Q: The target is a polyhydroxyalkanoic acid system protein from Myxococcota.

Target sequence: MDNGEHFMATIRITESHNLGVDTAKSRVTVFEEMLSKFGVKLNWSGNKASFKGIGVSGSMSVSEQDVTVEIKLGMMARAAGVDGDRLKGSISRRLREAFDAE

Starting minibinder: SDEEQKEILDELNEDMVFLLKAYGRAVKNGDEEAAESTLKLVRLNLRLVKQLVEKGHVSKEKALASLKFKKKKAKDYPEVVKEIEKREKEVS

A model of the two together, with the target as the first chain:
Amino acid sequence: MDNGEHFMATIRITESHNLGVDTAKSRVTVFEEMLSKFGVKLNWSGNKASFKGIGVSGSMSVSEQDVTVEIKLGMMARAAGVDGDRLKGSISRRLREAFDAE
Amino acid sequence: SDEEQKEILDELNEDMVFLLKAYGRAVKNGDEEAAESTLKLVRLNLRLVKQLVEKGHVSKEKALASLKFKKKKAKDYPEVVKEIEKREKEVS
């Protein structure tokens, strides 16, 4: 537990889908595009991925029924004006759009 | 505590190492836009060290040690060294 007092913030997002794991994984490329702004790429191992970059780190897990994203925002991201609640909403919306696309 | 202050400063030190690598790539590739964007983040990193001292979250001694570490990592980039030295004077 940090002091002052939450020098890091954790965002956790779960979005359901009915696409199956392989199709869902291909649909999450928009998440990779978002991360590229920080010079970060997803490092996939099977259906799980991790990432680390400037002021941001986390993981993504793709299952047959959902995608879970966990993002830790460090001091630099928060100081640069990244709002965790707005980021959570943006990612949820983009994932929902990606999964609902025809 | 000393452990908590170390954790806080270690986070910013690791971010600086990442930033310096990105800055070096941008400069090598002649990507002026990326170099300037990265330098802005370098300045933000340094400002956060000063803010942590001002708010009493880390001691001046630990902050100066962190800045010295960053200066050693930045030795090939005189413009970054100058930014770090400016911050050292402000923290002192």

A: All structures and binding changes here are computed predictions, unconfirmed by measurement.

Q: Would ordering L to I at position 44 give me a better binder than I have now?

A: No, the prediction is an equivalent binder. On the binder's second helix, L44 rests against the target's M76, A79 and A80. Isoleucine, which branches closer to the backbone, keeps only M76, suggesting that the alanine contacts add little. The starting design remains the current lead.

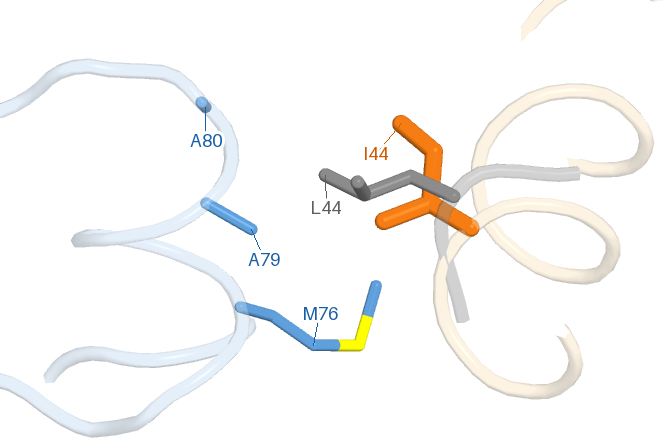
L to I at position 44 beside target M76, A79 and A80, with the old side chain gray, the new one orange and target residues blue. Only one of the repeated predictions is pictured each time, with dashes for its possible hydrogen bonds; only those that persist from model to model count as bonds in the text.

Q: How would F to Y at position 18, with L to E at position 44, change the interaction?

A: It likely wouldn't change it, by prediction, so neither mutation is kept. On the binder's first helix, F18 lies against target G53 and I54. Tyrosine touches K52 and I54 and hydrogen-bonds to the target's G39 backbone. Binder E44 retains only target M76, while binder I8 and E11 lose target M75. Gains and losses may cancel.

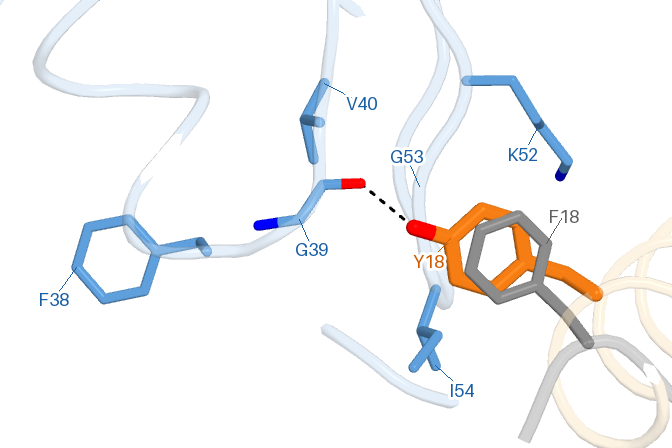
F to Y at position 18, with target G39, K52, G53 and I54.

Q: Will L to A at position 12, with L to P at position 48, let the binder engage the target more strongly?

A: No, it is predicted to engage far less strongly, and the current lead stands. Binder L12 touches target M75, and binder L48 covers M75, M76 and A79. The variant cannot be placed reliably on the target. Alanine removes hydrophobic bulk and proline tends to disrupt helices, so either could contribute.

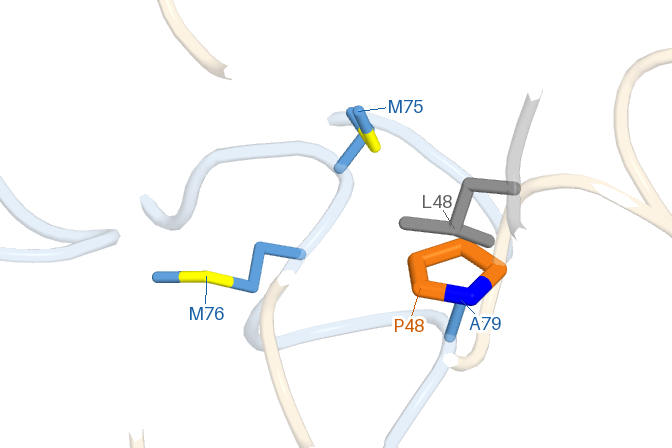
L to P at position 48, with target M75, M76 and A79.

Q: Does L to M at position 19, with L to K at position 48, reduce the binder's affinity?

A: Yes, it reduces predicted affinity, so both leucines stay. Binder L19 sits against target I54 and M76, adjoining the nonpolar patch under binder L48. Burying a charged lysine there would plausibly be costly, but the new contacts are uncertain, and this step cannot separate the mutations.

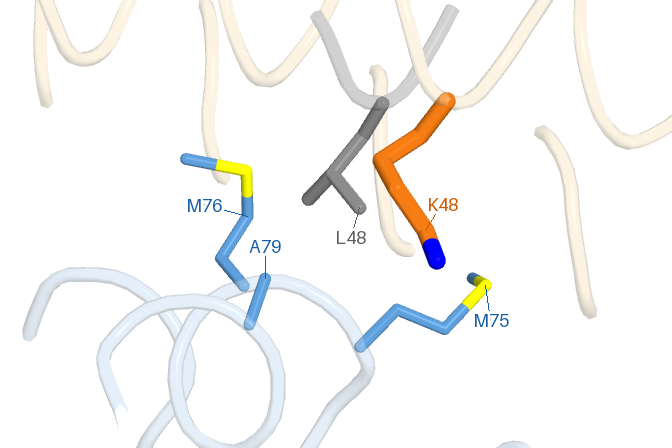
L to K at position 48, with target M75, M76 and A79.

Q: Does D to G at position 15 leave binding unchanged?

A: No, predicted binding goes down. Binder D15 hydrogen-bonds to the target's G55 backbone and touches M76, whereas glycine makes no lasting contact. Binder F18 picks up target G39, but binder E11 loses its packing against M75. The missing hydrogen bond and glycine's tendency to loosen helices are both plausible causes. D15 stays.

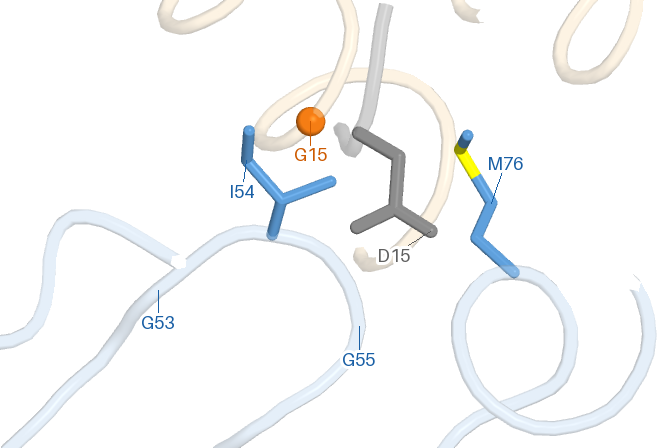
D to G at position 15, with target I54, G55 and M76.

Q: Summarise the binding consequence of L to D at position 19 with L to M at position 48.

A: Greatly reduced binding is predicted, and neither mutation is kept. The leucines together cover target I54, M75, M76 and A79, while the variant has no dependable bound arrangement. Aspartate's charge beside I54 and M76 looks the poorer chemical match, though its effect is not isolated.

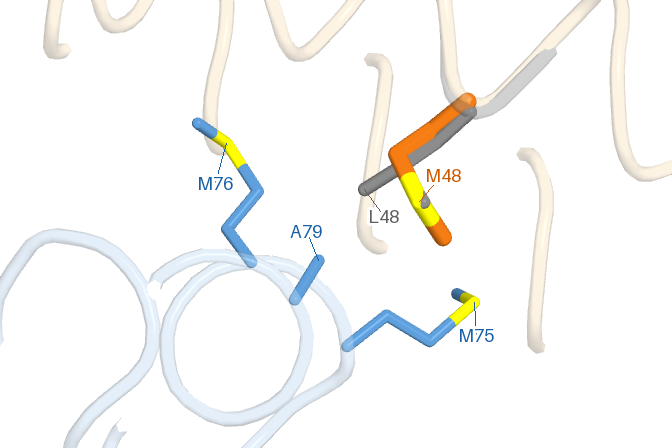
L to M at position 48, overlaid on the earlier design's pose, with target M75, M76 and A79.

Q: Would ordering L to A at position 12 alone give me a better binder?

A: No, a worse binder is predicted, so L12 stays. Alanine only grazes target M75, where leucine makes steady contact, and binder I8 and E11 also lose their packing there. Leucine seems to support the whole cluster around that methionine. The drop is smaller than with proline also at position 48, suggesting that the proline adds its own harm.

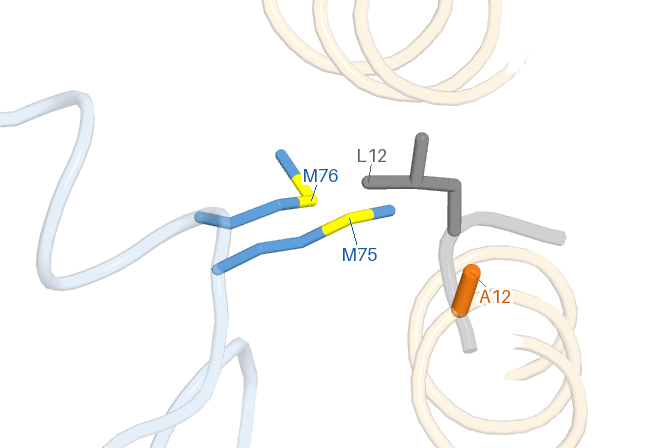
L to A at position 12, with target M75 and M76.

Q: How would F to W at position 18 change the interaction?

A: Its computed strength stays about the same. Phenylalanine meets target G53 and I54, while tryptophan meets only I54. The larger ring apparently finds nothing more to hold on this strand, and the current lead is unchanged.

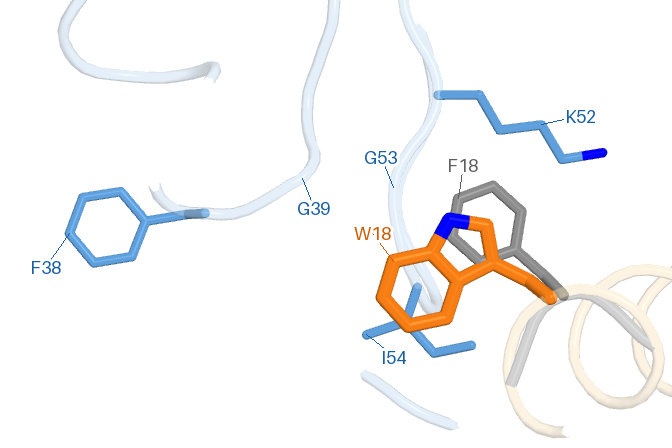
F to W at position 18, with target G53 and I54.

Q: Will F to Y at position 18, with L to F at position 19, make the binder engage more strongly?

A: No, far less strongly in the prediction, so both are set aside. The original residues cover target G53, I54 and M76, but no trustworthy placement emerges for the variant. Since Y18 is tolerated in an earlier pairing, suspicion falls on F19, whose rigid ring may not fit leucine's space against I54 and M76.

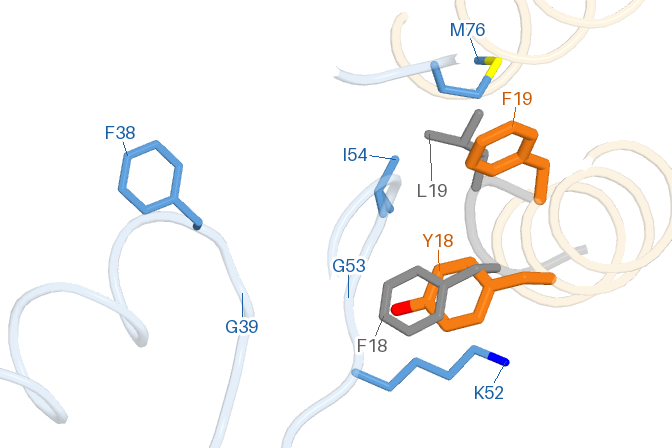
F to Y at position 18 and L to F at position 19, with target G53, I54 and M76.

Q: Does I to M at position 8, with E to L at position 11, reduce affinity?

A: No, it leaves predicted affinity about as is. The new methionine keeps isoleucine's contacts with target F7 and M75. Binder L11 gives up glutamate's packing and backbone hydrogen bond at target M75 and touches the target's M8 instead, while binder E14 gains target K52. It looks like an even trade, and neither mutation is carried forward.

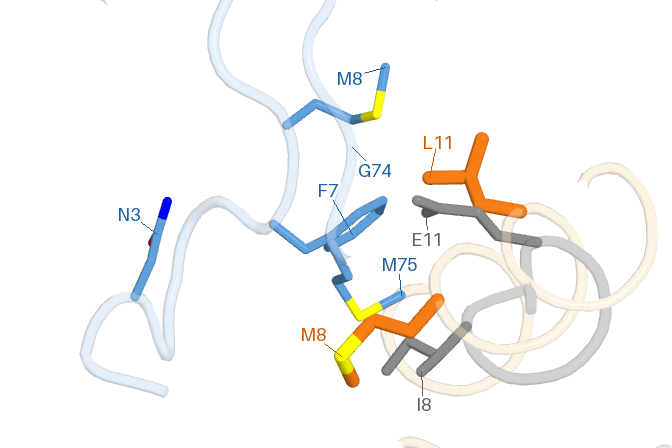
I to M at position 8 and E to L at position 11, with target F7, M8 and M75.

Q: Does L to F at position 12 leave binding unchanged?

A: No, modelled binding goes down, and L12 stays. Leucine fits against target M75, while phenylalanine's contacts cannot be assigned with confidence. With both the smaller alanine and the larger ring faring worse, this position seems to need a particular size and shape.

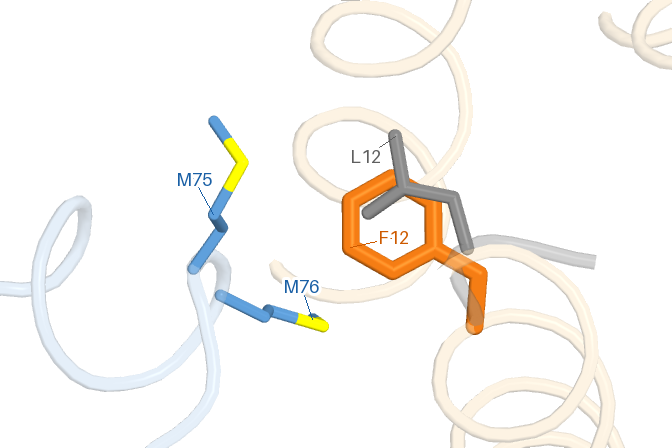
L to F at position 12, with target M75 and M76.

Q: Summarise the binding consequence of A to F at position 22.

A: Enhanced binding is predicted. Binder A22, on the first helix, has no consistent contact with the target. Phenylalanine reaches the target's loop residue G39 and strand residue I54, and binder F18 gains target K52. Glycine has no side chain to obstruct a ring, so F22 probably covers surface that alanine leaves open. This variant becomes the current lead.

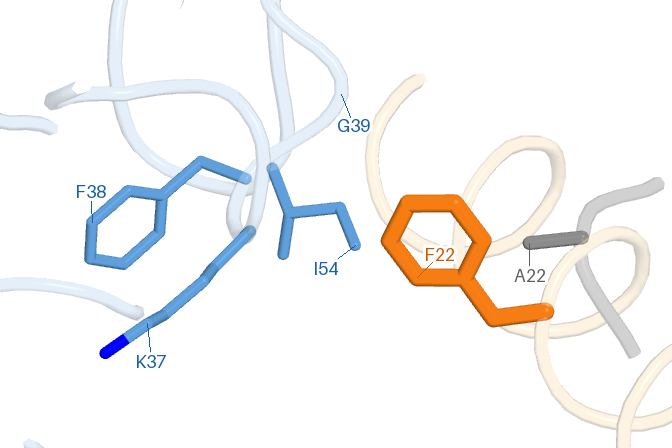
A to F at position 22, with target G39 and I54.

Q: Would ordering E to V at position 14, with N to T at position 45, give me a better binder?

A: No, it is expected to be worse. In the current lead, E14 forms a salt bridge with target K52, and N45 rests against target M76. Valine has no charge and loses contact, threonine only brushes M76, and binder L41 loses M76 too. Either site could explain the decline, and neither mutation is kept.

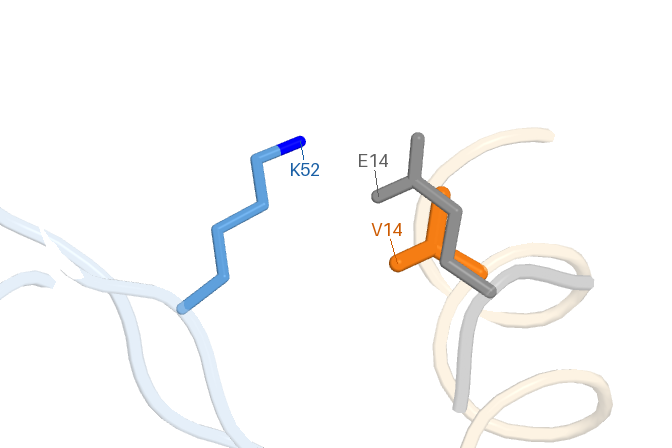
E to V at position 14, with target K52.

Q: How would I to L at position 8 change the interaction?

A: It is predicted to strengthen it. In the current lead, I8 touches only target M75, whereas leucine spans F7 and M75. Moving the branch point outward may suit this nonpolar pair. Methionine reaches both in an earlier paired step without a gain, so precise fit or context probably matters. L8 joins F22 in the current lead.

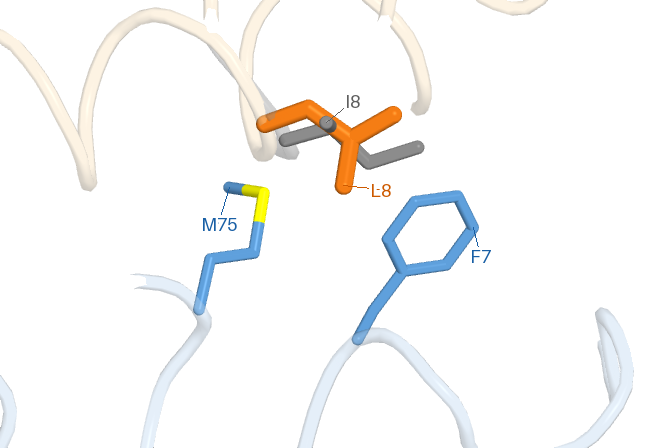
I to L at position 8, with target F7 and M75.

Q: Will E to F at position 11, with F to L at position 18, let the binder engage more strongly?

A: Yes, more strongly, according to the prediction. Binder E11 touches target G74 and M75 and hydrogen-bonds to the M75 backbone. Phenylalanine gives up M75 but spreads across target M8, G55, V56, K72 and G74. Binder L18 keeps target G53 and I54 while releasing K52, which now forms a salt bridge with binder D15. Binder E7 and L8 also gain target M8.

The ring's broad coverage is an appealing explanation, but neither mutation can take sole credit. Both enter the current lead.

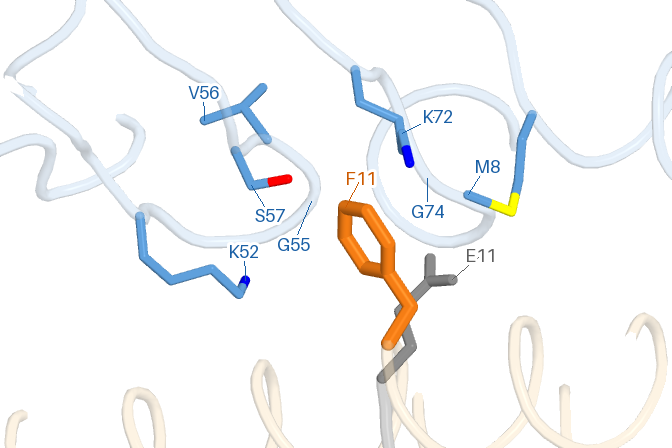
E to F at position 11, with target M8, G55, V56, K72 and G74.

Q: Does E to Y at position 14 reduce affinity?

A: Yes, it sharply reduces predicted affinity, so E14 stays. Glutamate lies against target K52, and the tyrosine variant has no convincing docked position. Losing a negative charge beside lysine, or crowding it with a ring, could hurt, but the contacts do not explain so large a drop.

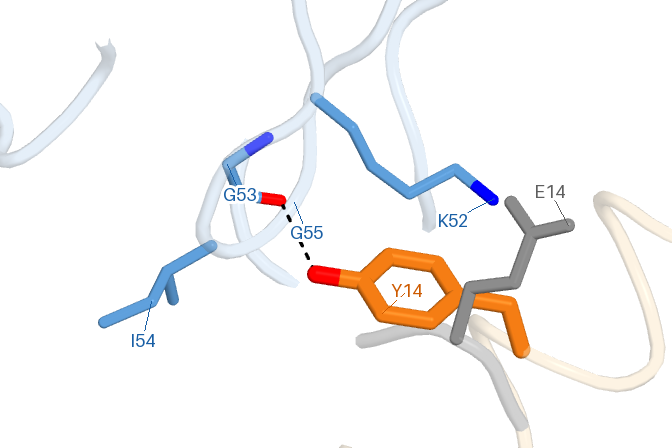
E to Y at position 14, with target K52, G53, I54 and G55.

Q: Does F to E at position 11, with F to L at position 22, leave binding unchanged?

A: No, computed binding goes down. Binder E11 keeps target G74 and recovers M75, backbone hydrogen bond included, but loses the ring's other contacts. Binder L22 holds target I54 without reaching G39. Binder E7 and L8 lose target M8, although binder L44 gains A80. Reduced coverage at either mutated position could be responsible, and both phenylalanines stay.

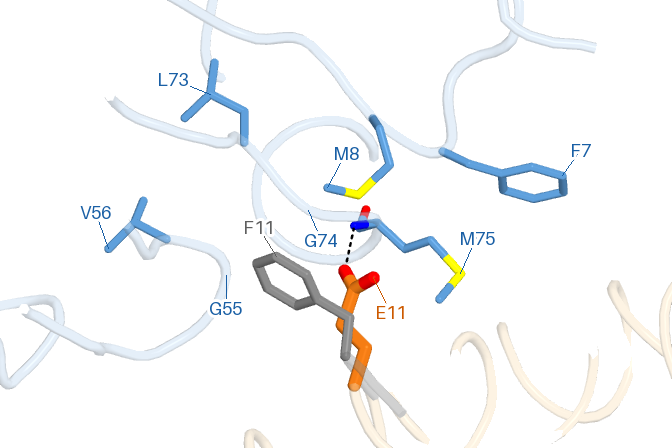
F to E at position 11, with target M8, G55, V56, G74 and M75.

Q: Which design ranks best overall?

A: The current lead, carrying I to L at position 8, E to F at position 11, F to L at position 18 and A to F at position 22. It is predicted to bind far better than the start, with a confidently modelled interface.

Its sequence: SDEEQKELLDFLNEDMVLLLKFYGRAVKNGDEEAAESTLKLVRLNLRLVKQLVEKGHVSKEKALASLKFKKKKAKDYPEVVKEIEKREKEVS

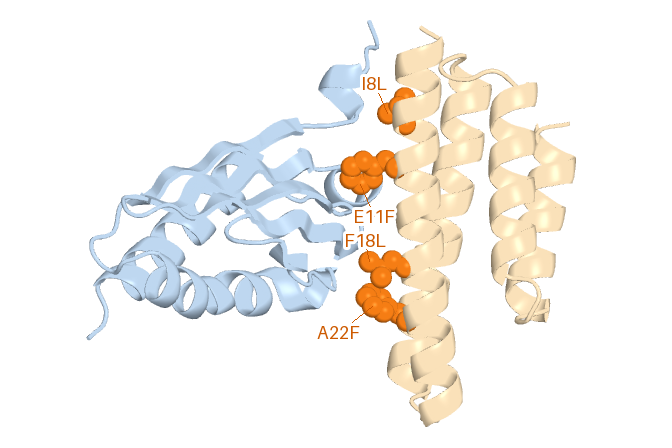
The whole final complex, with the target pale blue, the binder pale orange and side chains that differ from the start as orange spheres.

Q: What does this target want from a binder?

A: The predictions favor a closely fitted, largely nonpolar face built from two helices, covering target F7, M8, I54, M75 and M76. On the binder's first helix, they favor leucine at 8, 12 and 19, and phenylalanine at 22 to reach target G39 and I54. Phenylalanine at 11 is favored together with leucine at 18. On the second helix, L48 covers the target's M75 and M76, supported by L41, N45 and L52. The evidence for positions 19, 45 and 48 comes from paired mutations, and for 41 and 52 from contacts alone.

They also favor keeping binder E14 and D15 acidic beside target K52, with D15 hydrogen-bonding to the target's G55 backbone. Binder positions 18 and 44 appear more forgiving. The changes they disfavor are alanine or phenylalanine at 12, tyrosine at 14 and glycine at 15, and probably a charge at 19 or 48, a ring at 19 and proline at 48.